Tuning a nanobody against a Eubacteriales nucleotidyltransferase domain protein

The starting design is a 126-residue nanobody, set against a nucleotidyltransferase domain-containing protein from Eubacteriales mainly through its CDR2 loop. All structures and outcomes here are computed, not measured, so real binding may differ.

Target: MMFGINKKILDEIVYILSTDENIVNAYIFGSRARGDFKDYSDIDIALFVEDGNRSSTIAVDINEINCIYKFDIVMIKESTTKELLDNIRRDGVKIYQRS

Starting design: QVQLVESGGGSVQAGGSLRLSCAASGNIDDIKTMGWFRQAPGKEREGVAALITGFDATYYADSVKGRFTVSLDNAKNTVYLQMNSLKPEDTALYYCAASDELLGSSWSKEEKYAYWGQGTQVTVSA

Computed backbone of the complex, before any changes:
């Protein structure tokens, strides 16, 4: 069970990401990526996008998955802080890459 | 303070492949985006491909999607452009460029890139 996430749920996340061409790739980061999570820990997902100004239903769609997990979806843009980028670079695990 | 040196250009027949390299040196720790541009004679310089360093987020012009792949070797500080299924319209002078900004949707805007290589010629004959 990667990241402490049921494989079926992880597959649903990846499928949802694949439905939006604006999503370039995605990383799980934070405690779920480090392996020091608690059962109640949020699942932090960073999304690299082609157009940072385009509205997206991806966060809504992921949060509507019928599961016990809570998701924190962060869209990475030109304005994203260095601190956040460094955290993802240090700990992040890629879960999706646009083909 | 950042130097970019392209290599790997040459002549190839249509359908062939080439790999361009761009070796980066100097004060590169703040570089967040690396890109490839090209300019055919009498045409404007255009973005070809780019990546966000450290994250494998890659961007491509529609004209090269599925044929070209940009990648980074962090150990060598070298960006590659693998060009497959080359066409005569790919003939151009290819430039490596670097930015200290995370460019995302701005990846193809040449004015966002502060550092440029000298270019390497790619010629694709019919």

Numbering runs sequentially along each chain, without an antibody scheme. In CDR2, F55 nestles among target Y27, F48, L85, I88 and R89, while D56 forms a salt bridge with target K94. A57 and Y59 lie against the strand and loop around target F48 to E50. From CDR3, L102 and S106 reach the target's I76, L85 and E78. Every swap changes the binder, and each trial is compared with the current lead, initially this design.

1. T53 in CDR2 grazes target R89, and G104 in CDR3 grazes target V49 and E50. Does the T53D/G104R variant still hold onto the target as well as before? Prediction: No, far less well. No reliable pose emerges. Both new charges look complementary to their neighbours, but burying them, or fitting arginine in place of glycine, may cost too much.

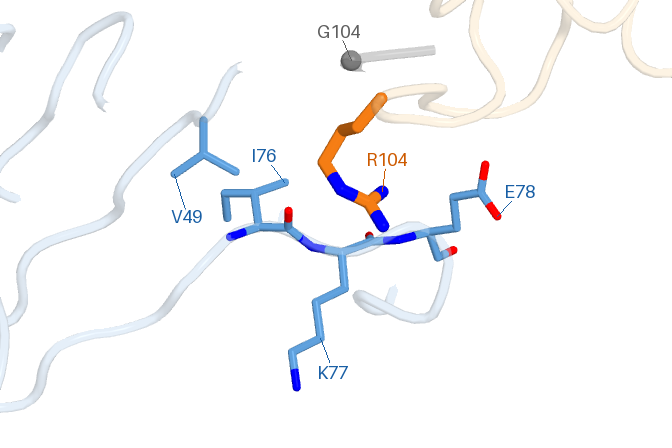
G104R near target V49, I76, K77 and E78, with the old side chain gray, the new one orange and target residues blue. Only one of the repeated predictions is pictured each time, with dashes for its possible hydrogen bonds; the description keeps to bonds found in a majority of the models.

2. I52, G54 and G104 only brush the target, at F48, Y27/R89 and V49/E50 respectively. Could I52L/G54M/G104Y weaken the interaction? Prediction: Yes, it likely does. The model cannot place this variant confidently. Replacing two glycines with large residues may crowd the interface or strain the loops.

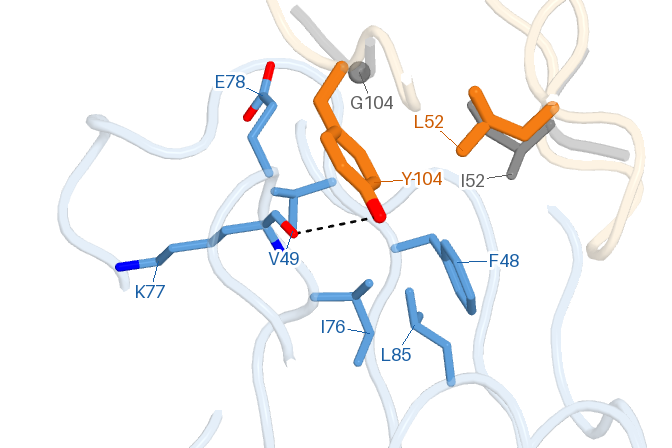
G104Y and I52L with target F48, V49, I76, K77, E78 and L85.

3. F55 fills the hydrophobic patch around target F48, while Y59 rests on target V24 and E50 and hydrogen-bonds to the V49 backbone. Is the effect of F55L/Y59N on affinity positive, negative, or null? Prediction: Strongly negative. There is no dependable pose, probably because both smaller side chains give up broad aromatic packing.

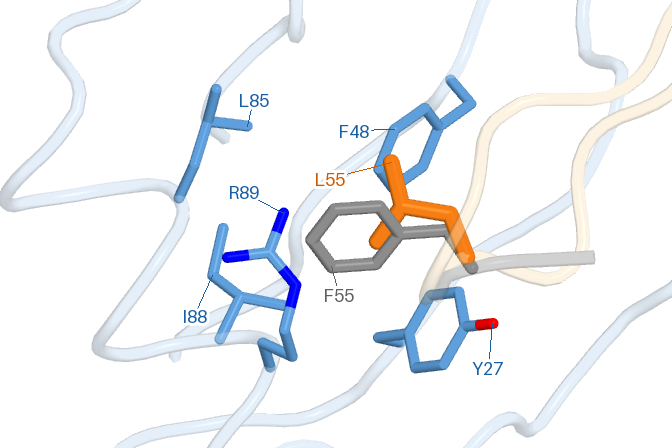
F55L, laid onto the earlier design's pose, among target Y27, F48, L85, I88 and R89.

4. L102 packs against target I76 and L85, and S105 skims the target's E50 to G52 loop. Does L102P/S105G keep the same grip? Prediction: Yes, about the same. P102 meets target E78 and L85, and G105 makes a backbone hydrogen bond with target E50. The new contacts seem to offset the lost ones, and the starting design remains the current lead.

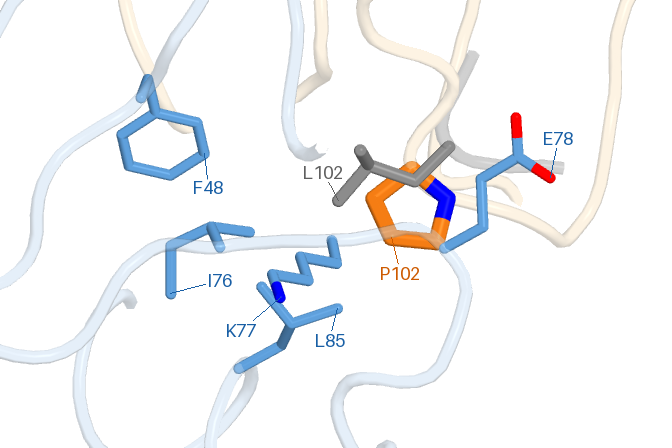
L102P beside target F48, I76, K77, E78 and L85.

5. F55 sits in its hydrophobic patch, while T58 lies at the fringe of target V24, Q97 and R98. Could F55S/T58K loosen the complex? Prediction: Yes, severely. No convincing pose is found. Serine would leave the patch uncovered, and lysine may be repelled by target R98.

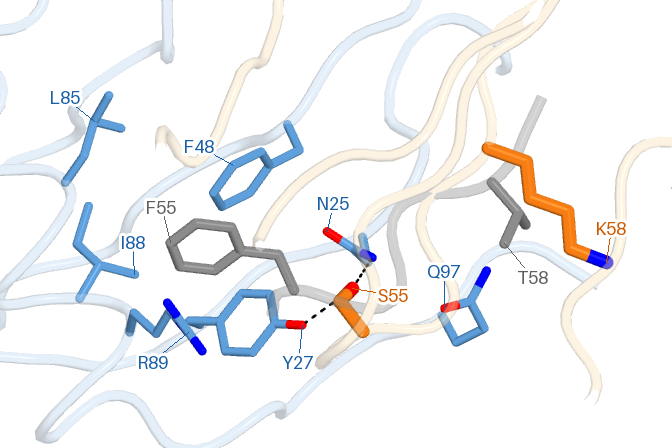
F55S and T58K with target N25, Y27, F48, L85, I88, R89 and Q97.

6. Y59 covers target V24 and E50, and L102 covers target I76 and L85. Which way does Y59H/L102N move affinity, if at all? Prediction: Sharply down. The binder has no settled placement. Histidine lacks tyrosine's reach, and asparagine is probably a poor partner for two nonpolar side chains.

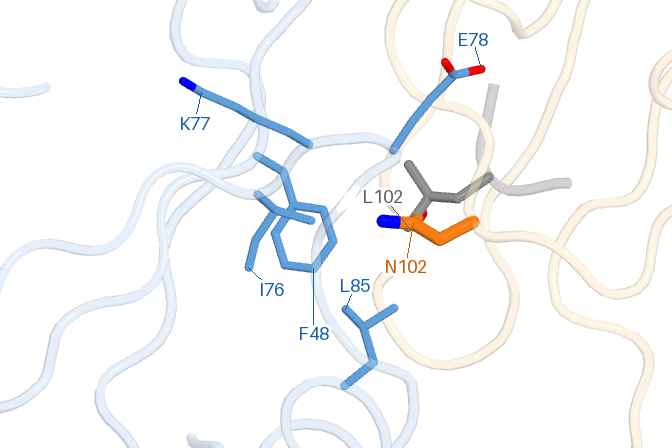
L102N near target F48, I76, K77, E78 and L85.

7. K32 in CDR1 has no stable contact, and L102 leans on target I76 and L85. Does K32E/L102P hold on as well? Prediction: Yes, and even better. E32 forms a salt bridge with target R89 and packs on L85, despite the nearby negative D86. P102 again meets target E78 and L85. Since L102P was part of a neutral pair in trial 4, the charge reversal is the likelier contributor, though it is not tested alone. Both swaps enter the current lead.

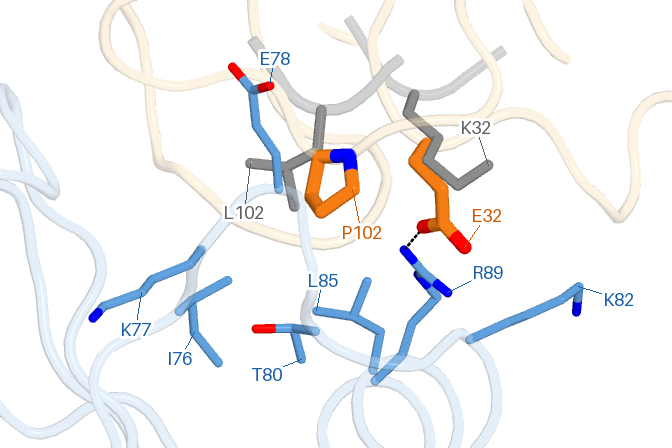
L102P and K32E with target I76, K77, E78, T80, K82, L85 and R89.

8. I52 now packs against target F48, G54 is near target Y27 and R89, and Y59 bonds to the target's V49 backbone. Could I52K/G54H/Y59F weaken binding? Prediction: Yes, greatly. The pose becomes uncertain. A charge beside a hydrophobic ring, bulk replacing glycine and the loss of tyrosine's hydroxyl could each contribute.

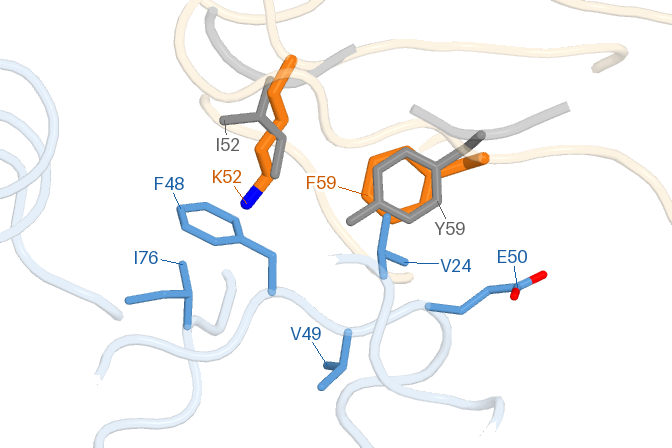
Y59F and I52K beside target V24, F48, V49, E50 and I76.

9. G54 makes only glancing contact with target Y27 and R89, and A57 rests on target F48. Is the effect of G54Q/A57N positive, negative, or null? Prediction: Very negative. The model settles on no pose. These small residues near F55 may leave too little room for larger, polar amides.

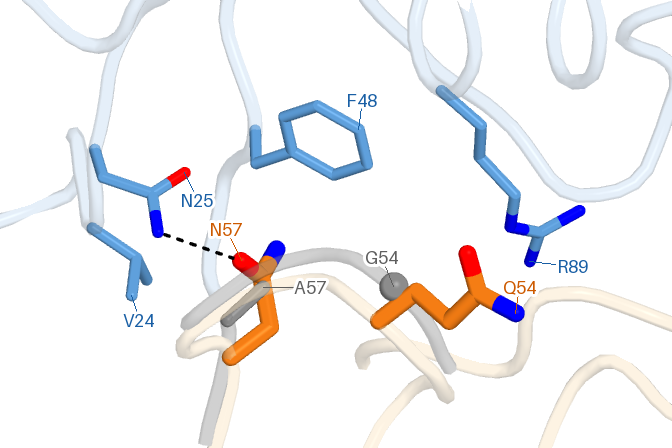
A57N and G54Q near target V24, N25, F48 and R89.

10. G104 hovers by target V49, E50 and E78, and S106 hydrogen-bonds to that E78. Does G104K/S106H bind as well as the current lead? Prediction: No, much less well. K104 lies along target I76 to E78, and H106 keeps contact with E78. However, binder D30 and E32 lose their packing on target K82 and L85, and T53 loses a backbone bond to target R89. The larger CDR3 residues may tilt the binder away from that helix.

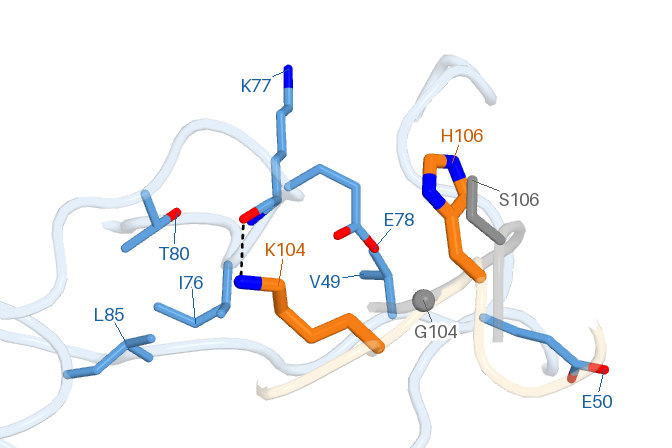
G104K and S106H with target V49, E50, I76, K77, E78, T80 and L85.

11. D56 pairs with target K94 and makes backbone hydrogen bonds with target N25, Y27 and Q97, while S105 bonds to the target's E50 backbone. Could D56E/S105D weaken the interaction? Prediction: Yes, probably. E56 keeps only the salt bridge, suggesting that aspartate's shorter length fits better. D105 gains contacts with target D51 and G52, but sets its negative charge beside that of D51.

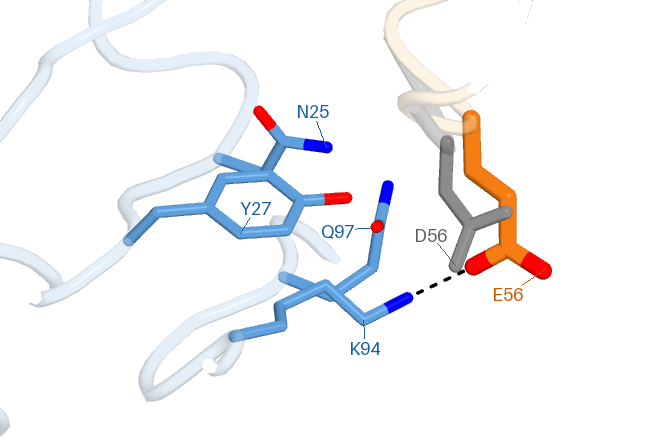
D56E among target N25, Y27, K94 and Q97.

12. T53 has a backbone hydrogen bond with target R89, and Y59 spans target V24, V49 and E50. What does T53H/Y59G do to affinity? Prediction: It lowers it substantially. H53 preserves the bond, but G59 makes no lasting contact and CDR1 loses packing on the target helix. Removing the tyrosine plausibly removes an anchor.

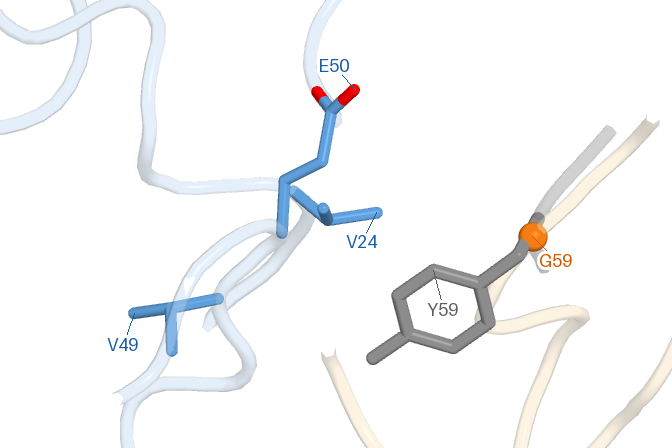
Y59G beside target V24, V49 and E50.

13. E32 pairs with target R89, and P102 touches target E78 and L85. Does E32Y/P102F hold the target as firmly? Prediction: No, less firmly. Both rings make wider contact: Y32 with target K82, L85, D86 and R89, and F102 with target F48, I76 to E78 and L85. Yet the salt bridge goes, as does binder I52's packing on target F48. The extra surface apparently does not repay those losses.

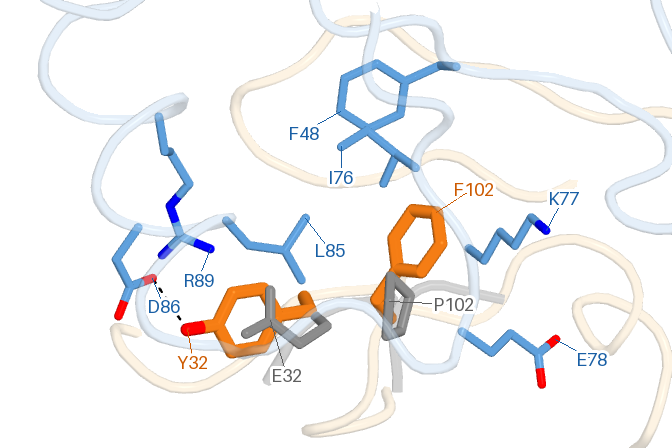
P102F and E32Y with target F48, I76, K77, E78, L85, D86 and R89.

14. E101 in CDR3 lies near target E78, a like charge, and G104 scarcely meets target V49, E50 and E78. Could E101R/G104P weaken binding? Prediction: Unlikely; it should strengthen it. R101 packs on target E78 and bonds to its backbone, P104 rests on target K77, and binder K112 gains packing on E78. Relieved repulsion and a stiffer loop may both help. This pair joins the current lead.

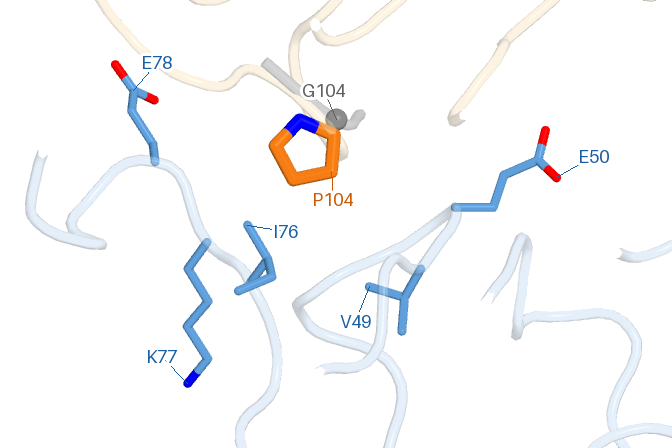
G104P near target V49, E50, I76, K77 and E78.

15. P104 rests on target K77, and S106 hydrogen-bonds to target E78. Is the effect of P104R/S106Y positive, negative, or null? Prediction: Strongly negative. R104 reaches target V49, I76 and K77, while Y106 bonds to target N53 instead of E78. Binder R101 and K112 lose their packing on E78, and D30 loses a salt bridge to target K82. Bulk here may again displace useful contacts.

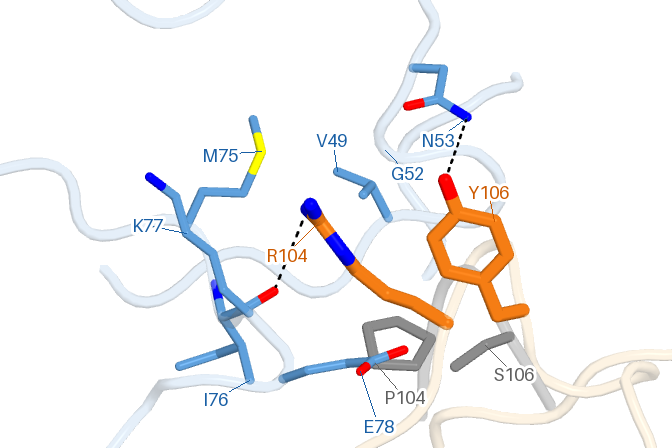
P104R and S106Y with target V49, G52, N53, M75, I76, K77 and E78.

16. S105 bonds to the backbone of target G52, S106 bonds to target E78, and K109 has no persistent contact. Does S105G/S106L/K109R hold on as well? Prediction: Yes, about as well. G105 bonds to the target's E50 backbone, L106 packs on target E78, and R109 stays unengaged. Binder P104 gains packing as K112 loses some, which looks like an even trade. The current lead stands.

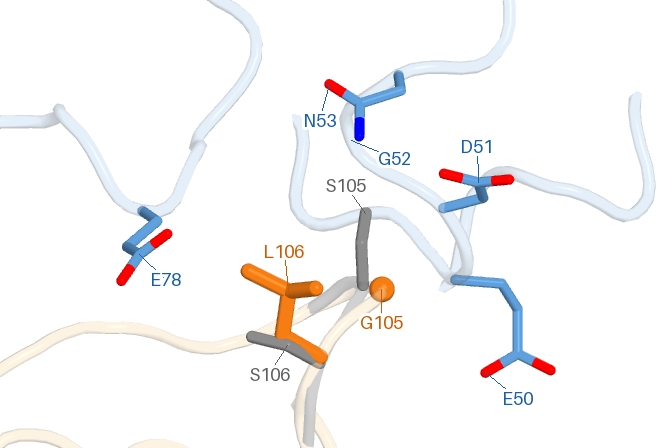
S105G and S106L beside target E50, D51, G52, N53 and E78.

17. I52 touches target F48, Y59 engages target V49 and E50, and K112 forms a salt bridge with target E78. Could I52N/Y59G/K112R weaken the interaction? Prediction: Yes, by a wide margin. N52 still touches F48 and R112 keeps the bridge, but G59 loses its hold. As in trial 12, the missing tyrosine is the leading suspect.

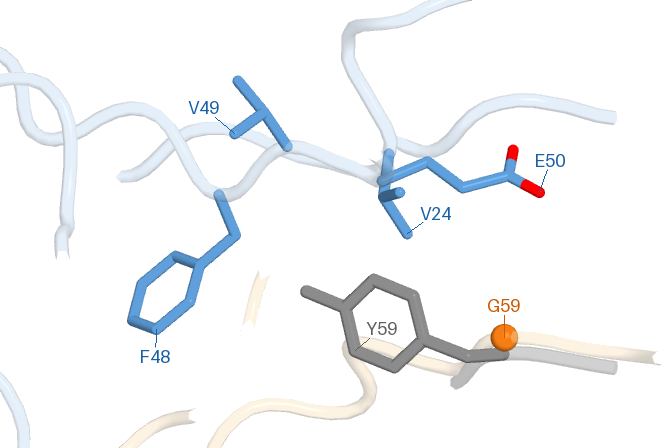
Y59G with target V24, F48, V49 and E50.

18. T53 bonds through the backbone with target R89, while S105 and S106 bond to target G52 and E78. Is the effect of T53V/S105G/S106L positive, negative, or null? Prediction: Positive. V53 keeps the backbone bond, G105 only skims the target, and L106 packs on target E78. Binder P102 and P104 gain packing on target I76 and V49. Comparison with trial 16 points toward T53V, although K109R also differs and valine's own contacts do not explain the gain. All three swaps are kept.

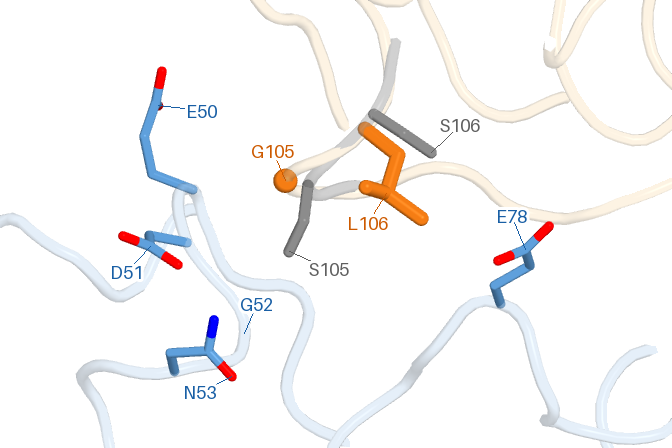
S105G and S106L near target E50, D51, G52, N53 and E78.

The best design overall is that of trial 18, carrying K32E/T53V/E101R/L102P/G104P/S105G/S106L. It has a confidently modelled interface and is predicted to bind far better than the start.

Final design: QVQLVESGGGSVQAGGSLRLSCAASGNIDDIETMGWFRQAPGKEREGVAALIVGFDATYYADSVKGRFTVSLDNAKNTVYLQMNSLKPEDTALYYCAASDRPLPGLWSKEEKYAYWGQGTQVTVSA

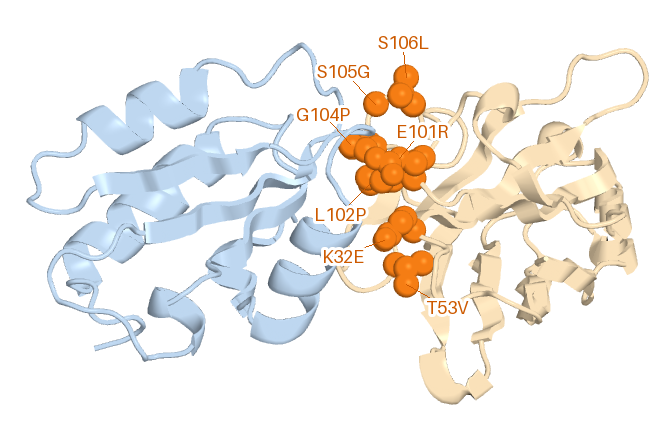
The whole final complex, with the target pale blue, the binder pale orange and side chains that differ from the start as orange spheres.

Because swaps came in groups, the preferences at single positions are inferences. The predictions favor a conserved CDR2 core: aromatic F55 in the target's Y27/F48/L85/I88/R89 patch, short acidic D56 by target K94, and Y59 along target V49 and E50. Around these, they favor small G54 and A57, nonpolar I52 against target F48, and compact valine at binder position 53.

At the edges, they favor complementary charge: acidic D30 and E32 facing target K82 and R89, and basic R101 and K112 facing target E78. Prolines at binder positions 102 and 104 suit the target surface around I76 and K77, with glycine at 105 and leucine at 106 accommodated beside them.

The predictions argue against replacing F55 or Y59, enlarging binder position 54, placing long or bulky side chains at 104, or setting an acid beside target D51. On this target, additional contacts seem to help only when the existing anchors stay seated.